Client: A glycine, with no side chain to cover it, lies on a helix in the middle of this binding site. The target is a ketosteroid isomerase-related protein from Actinomycetes, and the binder is a 76-residue minibinder.

Target sequence: MNREHLSPRELAETFFEALEKRDIALIEPHLTNDVVEIIPFSNTGTTEPFYTFTGKAQVMGYLDTIVTNFSRVVLNNKRYTVADGETSVFVQAEGDLVQAGTGAPYLNTYVFKFEIRNGQIAHIDEYANKIAYSLLAGLPIGLR

Starting binder: SKIDRIAELVKEAAPGADKARVARLLAFGQVLLEQIRDSNEFPFEASQLPSALASFVKDPEKAEELKRAIEEELRR

Folding the sequences together gives this model.
Amino acid sequence: MNREHLSPRELAETFFEALEKRDIALIEPHLTNDVVEIIPFSNTGTTEPFYTFTGKAQVMGYLDTIVTNFSRVVLNNKRYTVADGETSVFVQAEGDLVQAGTGAPYLNTYVFKFEIRNGQIAHIDEYANKIAYSLLAGLPIGLR
Amino acid sequence: SKIDRIAELVKEAAPGADKARVARLLAFGQVLLEQIRDSNEFPFEASQLPSALASFVKDPEKAEELKRAIEEELRR
């Protein structure tokens, strides 16, 4: 049957399901081989993107570290906006995570942008409050 | 390379580990090593990589040995 082409919203929902269930294999077949994930806002206050993950292996590796480093991954109040003729999905959400090992809470506000190609996710931008992340991670906070 | 040496450490200590998951963690590690601009700004995700790879080892003493060996490779 040729009904297995997930909608853009369904692709984004599957991405978060994989993280929240801590089973990233759920999203792997829905990524293009050349998928890119970019974390555009620098943790160190530079003008360059903080991380760029290119290709399915690197993107899956990043997702694996999320479920490893956090014992709880929950995104609340997900609000989906499908755009660009159903080739883009924006998702706004509030993150409620718990750091593995320490039990430390990690709260943040996220915007994700997914770009879809041929029924698969080809690009992910992940935006978050980098002050909140830097405080959790013990990274320097750039001040002027 | 540091990632090649880390891969050998994991292969020796955890030969039964899920190879696909190990490969994904090493790919993530490679990205962080290539994008770290200053050796004294080791990001949180990179500091968690040794623990994630060591989690494949059931014996707690051997897991700690692997974790420390990976940490040493990352600091070089």

How do they meet?

Consultant: The binder's second helix lies across that glycine, target G61, and its neighbors, while its third helix reaches target T68, N69, Y51 and Y133. All the structures and binding effects we discuss are computed, and none is measured. Each mutant is built on and compared with the best design so far, the reference.

Client: Take E45D. In the third helix, binder E45 rests against target Y51 and Y133 and hydrogen bonds to Y133.

Consultant: Predicted binding is essentially unchanged, so the starting design remains the reference. Aspartate keeps the charge but is one carbon shorter, and it makes no lasting contact with the target. That suggests the glutamate's contacts add little here.

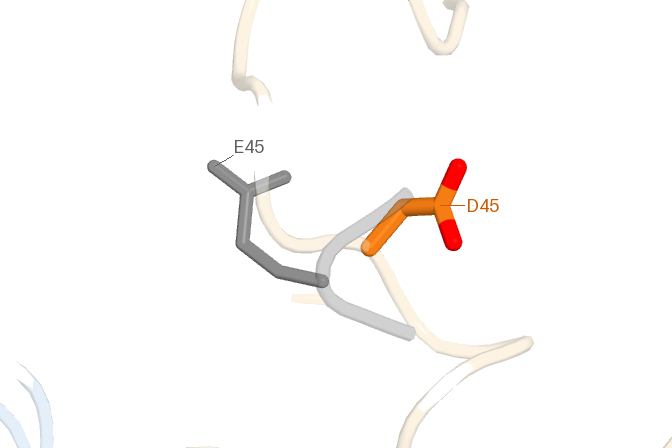
E45D, with the old binder laid onto the new pose, the old side chain gray and the new one orange; target residues, blue in close-ups, are too distant to appear here. Here and below, any dashes link polar atoms that lie close in one sampled model; the discussion ignores those that don't recur across predictions.

Client: What about R21L/L25T, in the second helix? Both binder residues touch target D64, and R21 forms a salt bridge with it and a hydrogen bond to target T68.

Consultant: This mutant is predicted to bind worse, and the model cannot place it reliably. Losing the charge pair or the leucine's hydrophobic surface could be responsible, but the paired changes cannot be separated here.

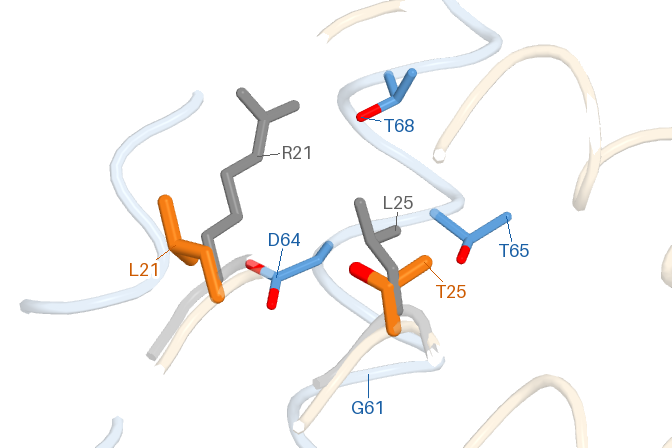
R21L/L25T beside target G61, D64, T65 and T68.

Client: And R24L? Binder R24, on the same helix, lies against target M60 and also makes a salt bridge with D64.

Consultant: The change is predicted to diminish binding. No dependable pose emerges, so I can only infer that a wholly nonpolar side chain is a poor fit this close to the acidic D64.

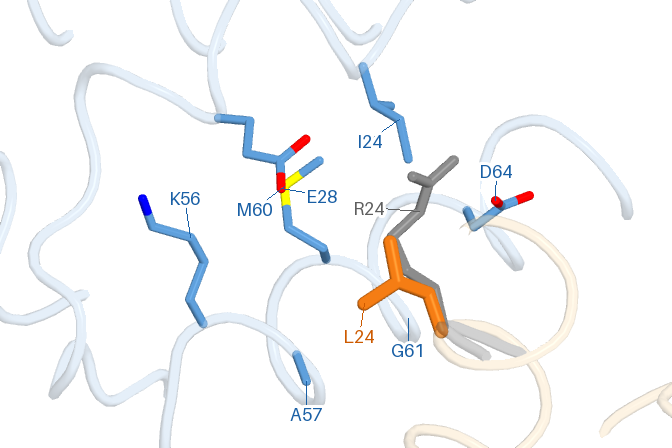
R24L laid onto the earlier design's pose, near target A57, M60, G61 and D64.

Client: Binder A52, in the third helix, touches target T68. What does A52S do?

Consultant: It is predicted to boost binding greatly, and this mutant becomes the reference. Serine keeps the T68 contact and adds a hydrogen bond to target N69, although binder Q35 loses its bond to the backbone of target T52. A small hydroxyl probably suits this polar end of the target helix, gaining a partner with little added bulk.

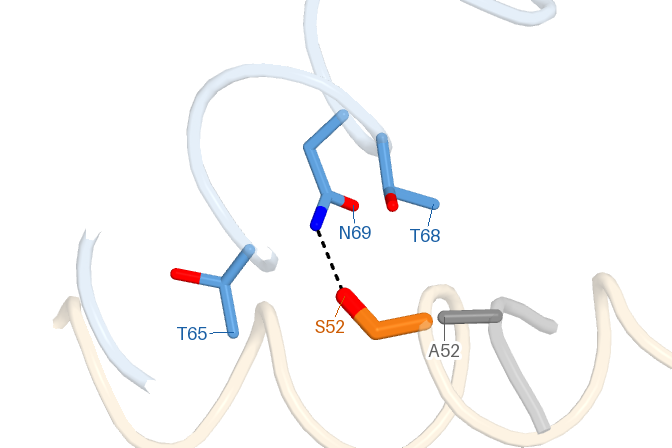
A52S with target T65, T68 and N69.

Client: From there, consider S51R/S52L. Binder S51 only grazes target T68 and N69, while S52 has the contacts you just described.

Consultant: By the model, that mutant is less likely to bind. R51 finds no steady partner. L52 touches target T65 and T68 but gives up the hydrogen bond to N69, and binder Q48 no longer rests on N69. The looser hold on that asparagine may explain the result, though neither change is isolated.

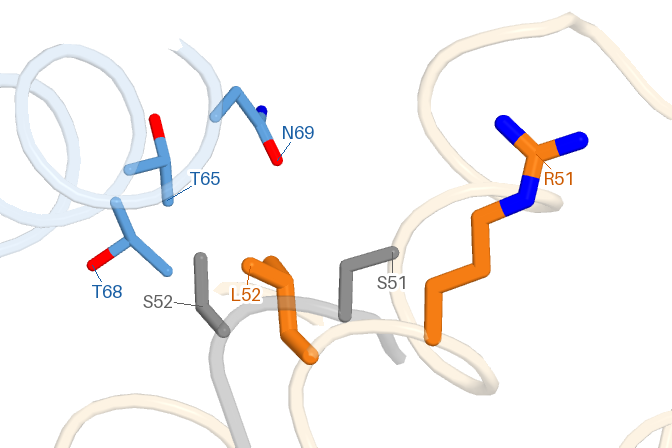
S51R/S52L next to target T65, T68 and N69.

Client: How does R21K fare? The binder's arginine leans on target D64, pairs with its charge and hydrogen bonds to T68.

Consultant: It is predicted to bind worse. Lysine still touches D64, but both the salt bridge and the hydrogen bond disappear. Positive charge alone seems insufficient, perhaps because arginine's longer, forked end can reach both partners.

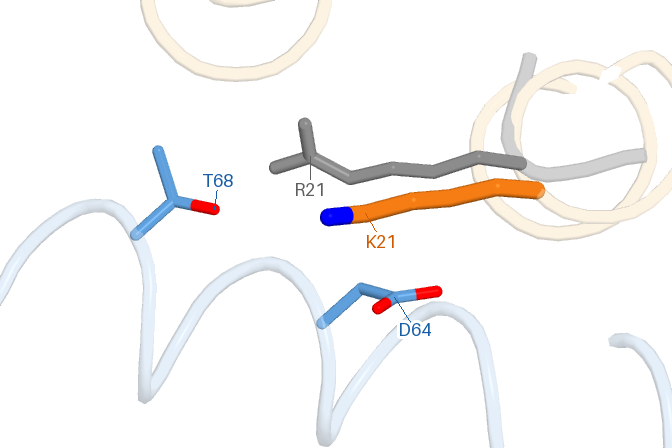
R21K with target D64 and T68.

Client: What of R24L/F28Y? In the reference, binder R24 touches target M60 and G61 and pairs with D64. Binder F28, a turn along the helix, nestles among target F53, G61, Y62 and T65.

Consultant: Together they are predicted to diminish binding sharply, and no reliable pose is found. R24L was already unfavorable in the starting design. The tyrosine's hydroxyl may add a penalty by crowding a snug site, but its share is uncertain.

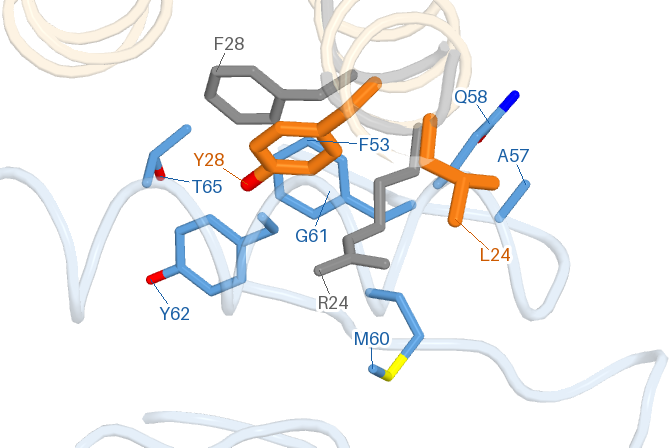
R24L/F28Y laid onto the earlier design's pose, with target F53, M60, G61, Y62 and T65.

Client: Suppose binder R24, with those contacts to target M60, G61 and D64, takes the single change R24Y.

Consultant: That mutant is far less likely to bind, by the model. Its placement is too uncertain to read contacts from. A rigid aromatic ring may be hard to accommodate against the target helix, where arginine can bend.

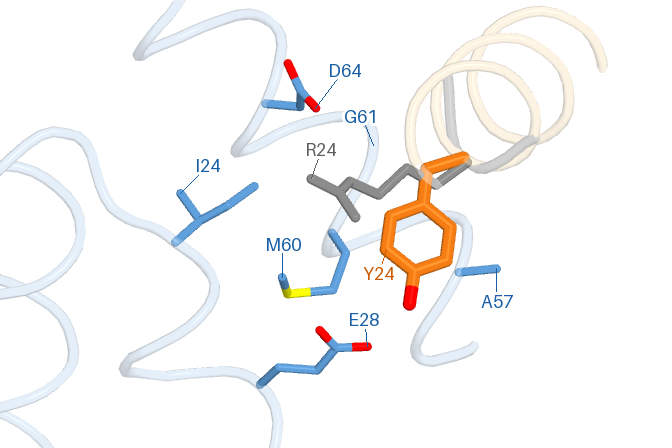
R24Y laid onto the earlier design's pose, near target A57, M60, G61 and D64.

Client: Binder L25 rests against target D64. What happens with L25N?

Consultant: The mutant is predicted to bind worse. Asparagine hydrogen bonds to D64, but binder R21 loses its bond to target T68, and binder S52 stops pressing against T68. The new bond probably fails to repay those losses and the cost of stripping water from an amide.

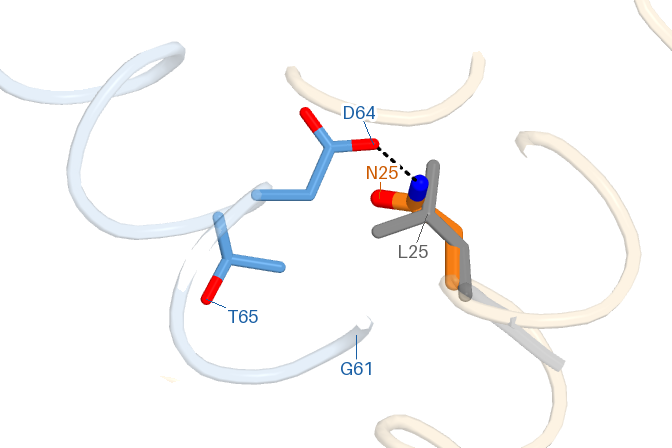
L25N beside target G61, D64 and T65.

Client: And F28Q, replacing the binder ring that sits among target F53, G61, Y62 and T65?

Consultant: It is predicted to bind far worse, with no trustworthy pose. The glycine likely leaves a hollow, bordered by aromatic residues, that a flat hydrophobic ring fills well. A flexible, polar glutamine would cover it poorly.

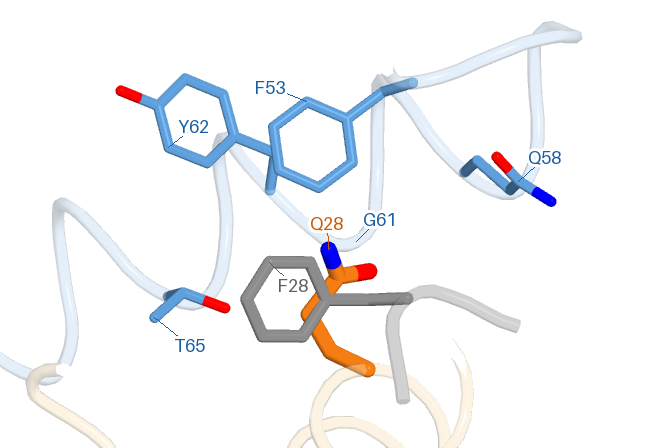
F28Q amid target F53, Q58, G61, Y62 and T65.

Client: P43V falls in a binder loop, where the proline just brushes target Y51. Does it matter?

Consultant: The mutant is about as likely to bind, by the model, so the A52S design stays the reference. Valine has no steady target contact. Binder Q35 and E41 gain hydrogen bonds to the target's T52 backbone and N43, respectively, and binder I36 meets Y51. However, binder S52 lets go of target T68 and N69, so gains and losses may cancel.

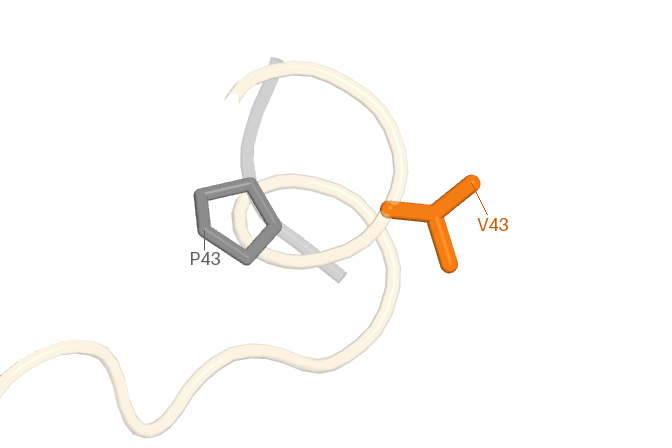
P43V, with the old binder laid onto the new pose and no target residue near enough to draw.

Client: Back at binder L25, which touches target D64, what about L25H?

Consultant: This change is predicted to diminish binding. Histidine touches target D64, T65 and T68 and hydrogen bonds to T68, and binder Q35 regains its backbone bond. Yet binder A27 leaves target A57 and Q58, and binder R21 no longer lies against D64. The ring may win local contacts by unsettling the rest of the helix.

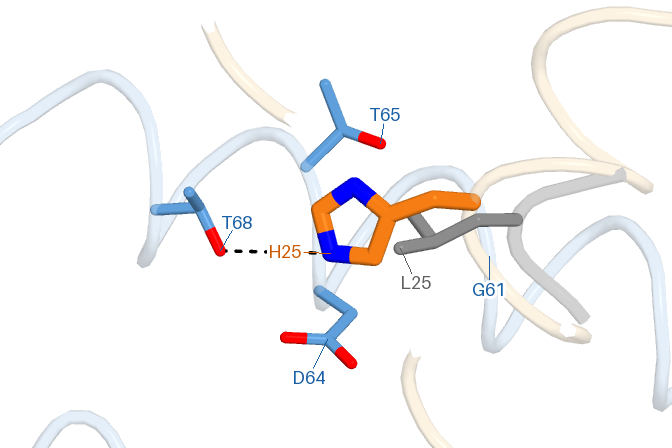
L25H with target G61, D64, T65 and T68.

Client: How about R21L by itself, replacing the binder arginine that links target D64 and T68?

Consultant: By the model, it is less likely to bind. Leucine touches T68 but can make neither polar bond. Nearby contacts rearrange, and binder A27 again leaves target A57 and Q58. As with lysine, the missing salt bridge is a plausible cause.

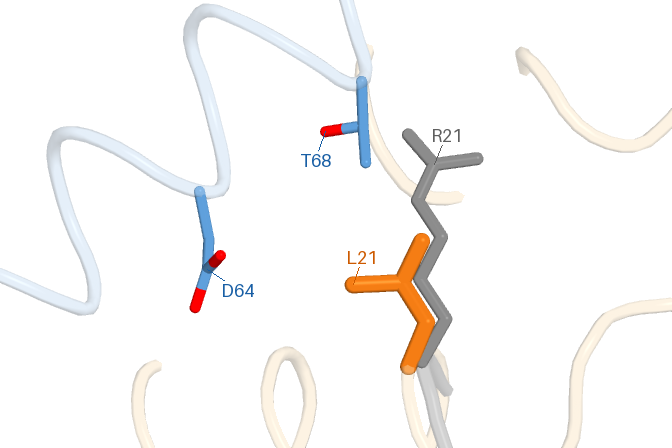
R21L, with the old binder laid onto the new pose, beside target D64 and T68.

Client: Binder V31, in the second helix, sits against target F53 and Q58. What is the prediction for V31L?

Consultant: It is predicted to bind much worse, and the model settles on no convincing pose. Both residues are hydrophobic, so shape is the likelier issue: leucine reaches farther and may push the helix away from a closely fitted surface.

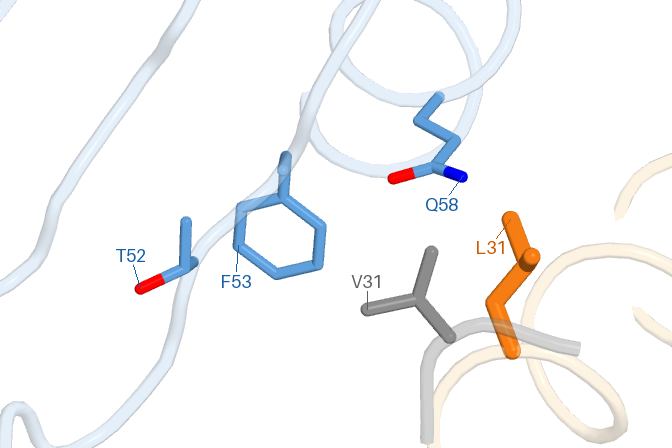
V31L near target T52, F53 and Q58.

Client: Consider F28I/S52Y. Binder F28 contacts target F53, G61, Y62 and T65, and binder S52 touches T68 and bonds to N69.

Consultant: The pair is predicted to diminish binding. Isoleucine keeps the phenylalanine's neighbors, while tyrosine touches T68 without the N69 bond. The pose shifts, bringing some new contacts but separating binder F44 from target Y133 and A137, and binder L25 from target D64. Either the branched isoleucine or the bulky tyrosine could drive that shift.

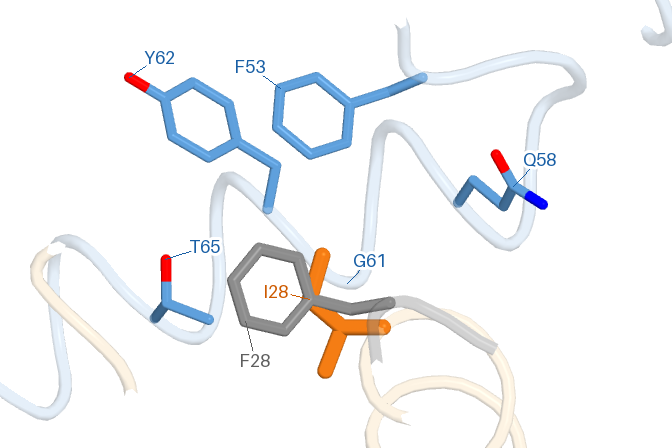
F28I among target F53, Q58, G61, Y62 and T65.

Client: And R24N? The binder's arginine still lies on target M60 and G61 and forms its salt bridge with D64.

Consultant: This mutant is predicted to bind far better and becomes the reference, now carrying R24N/A52S. Asparagine touches target A57 and M60 with no salt bridge, so that pairing is dispensable at this position. Binder S52 trades its packing against target T68 for a hydrogen bond, while binder R21 retains only its salt bridge. A compact polar residue may let the helix settle more comfortably than arginine, leucine or tyrosine does, though the contacts do not fully explain so large a gain.

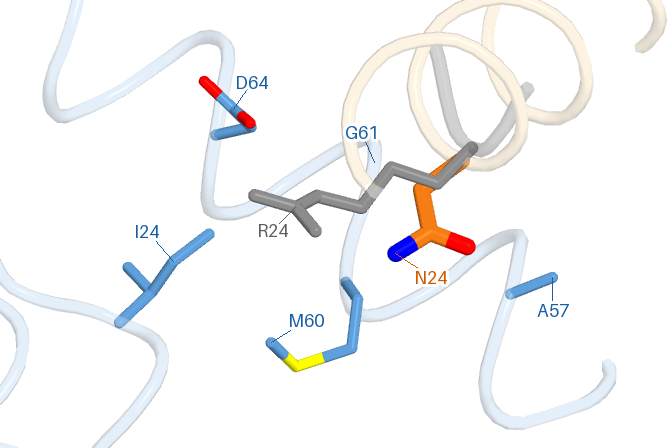
R24N with target I24, A57, M60, G61 and D64.

Client: What about Q48M/P50A, in the third helix? Binder Q48 touches target N69 and has a backbone hydrogen bond to it, while binder P50 has no stable target contact.

Consultant: The pair is predicted to boost binding, and both changes enter the reference. Methionine keeps the N69 contacts and extends to target T65 and I66. Binder L25 gains target G61, binder Q35 bonds to the backbone of target F50, and binder N24 loses target A57. Methionine may bury more hydrophobic surface, and removing proline may steady the helix, but neither can be credited alone.

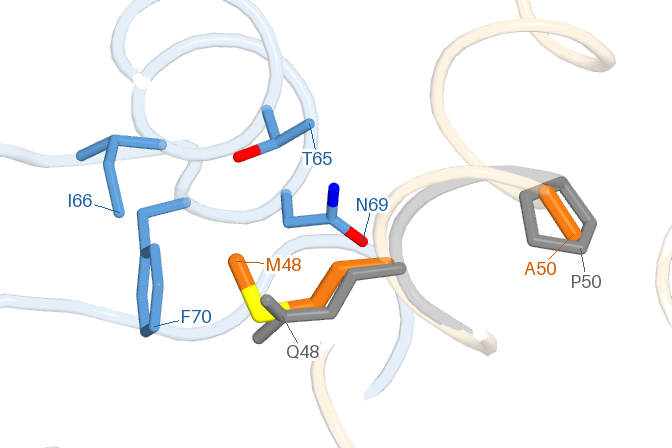
Q48M/P50A beside target T65, I66, N69 and F70.

Client: Which design comes out best overall?

Consultant: The one carrying R24N/Q48M/P50A/A52S. It is predicted to bind far better than the start, and its interface is modelled with confidence.

Final binder: SKIDRIAELVKEAAPGADKARVANLLAFGQVLLEQIRDSNEFPFEASMLASSLASFVKDPEKAEELKRAIEEELRR

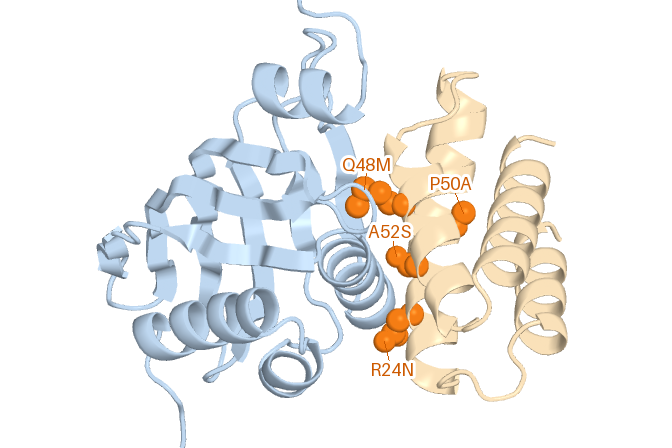
The whole final complex, with the target pale blue, the binder pale orange and side chains that differ from the start as orange spheres.

Client: So what does this target want from a binder?

Consultant: The predictions favor a closely fitted hydrophobic center on the binder's second helix: F28 over target G61, a compact V31 against target F53 and Q58, and L25 alongside. Around it, they favor arginine at binder position 21 to pair with target D64, and a small polar asparagine at 24 next to target M60.

On the third helix, they favor serine at 52 for hydrogen bonds to target T68 and N69, and methionine at 48 reaching target I66, together with alanine at 50. Binder positions 43 and 45 look more tolerant, on the evidence of one change each.

The predictions argue against lysine or leucine at 21, leucine or tyrosine at 24, polar replacements at 25 or 28, and a longer side chain at 31. Bulk at 52 also looks unfavorable, though it appears only in paired changes.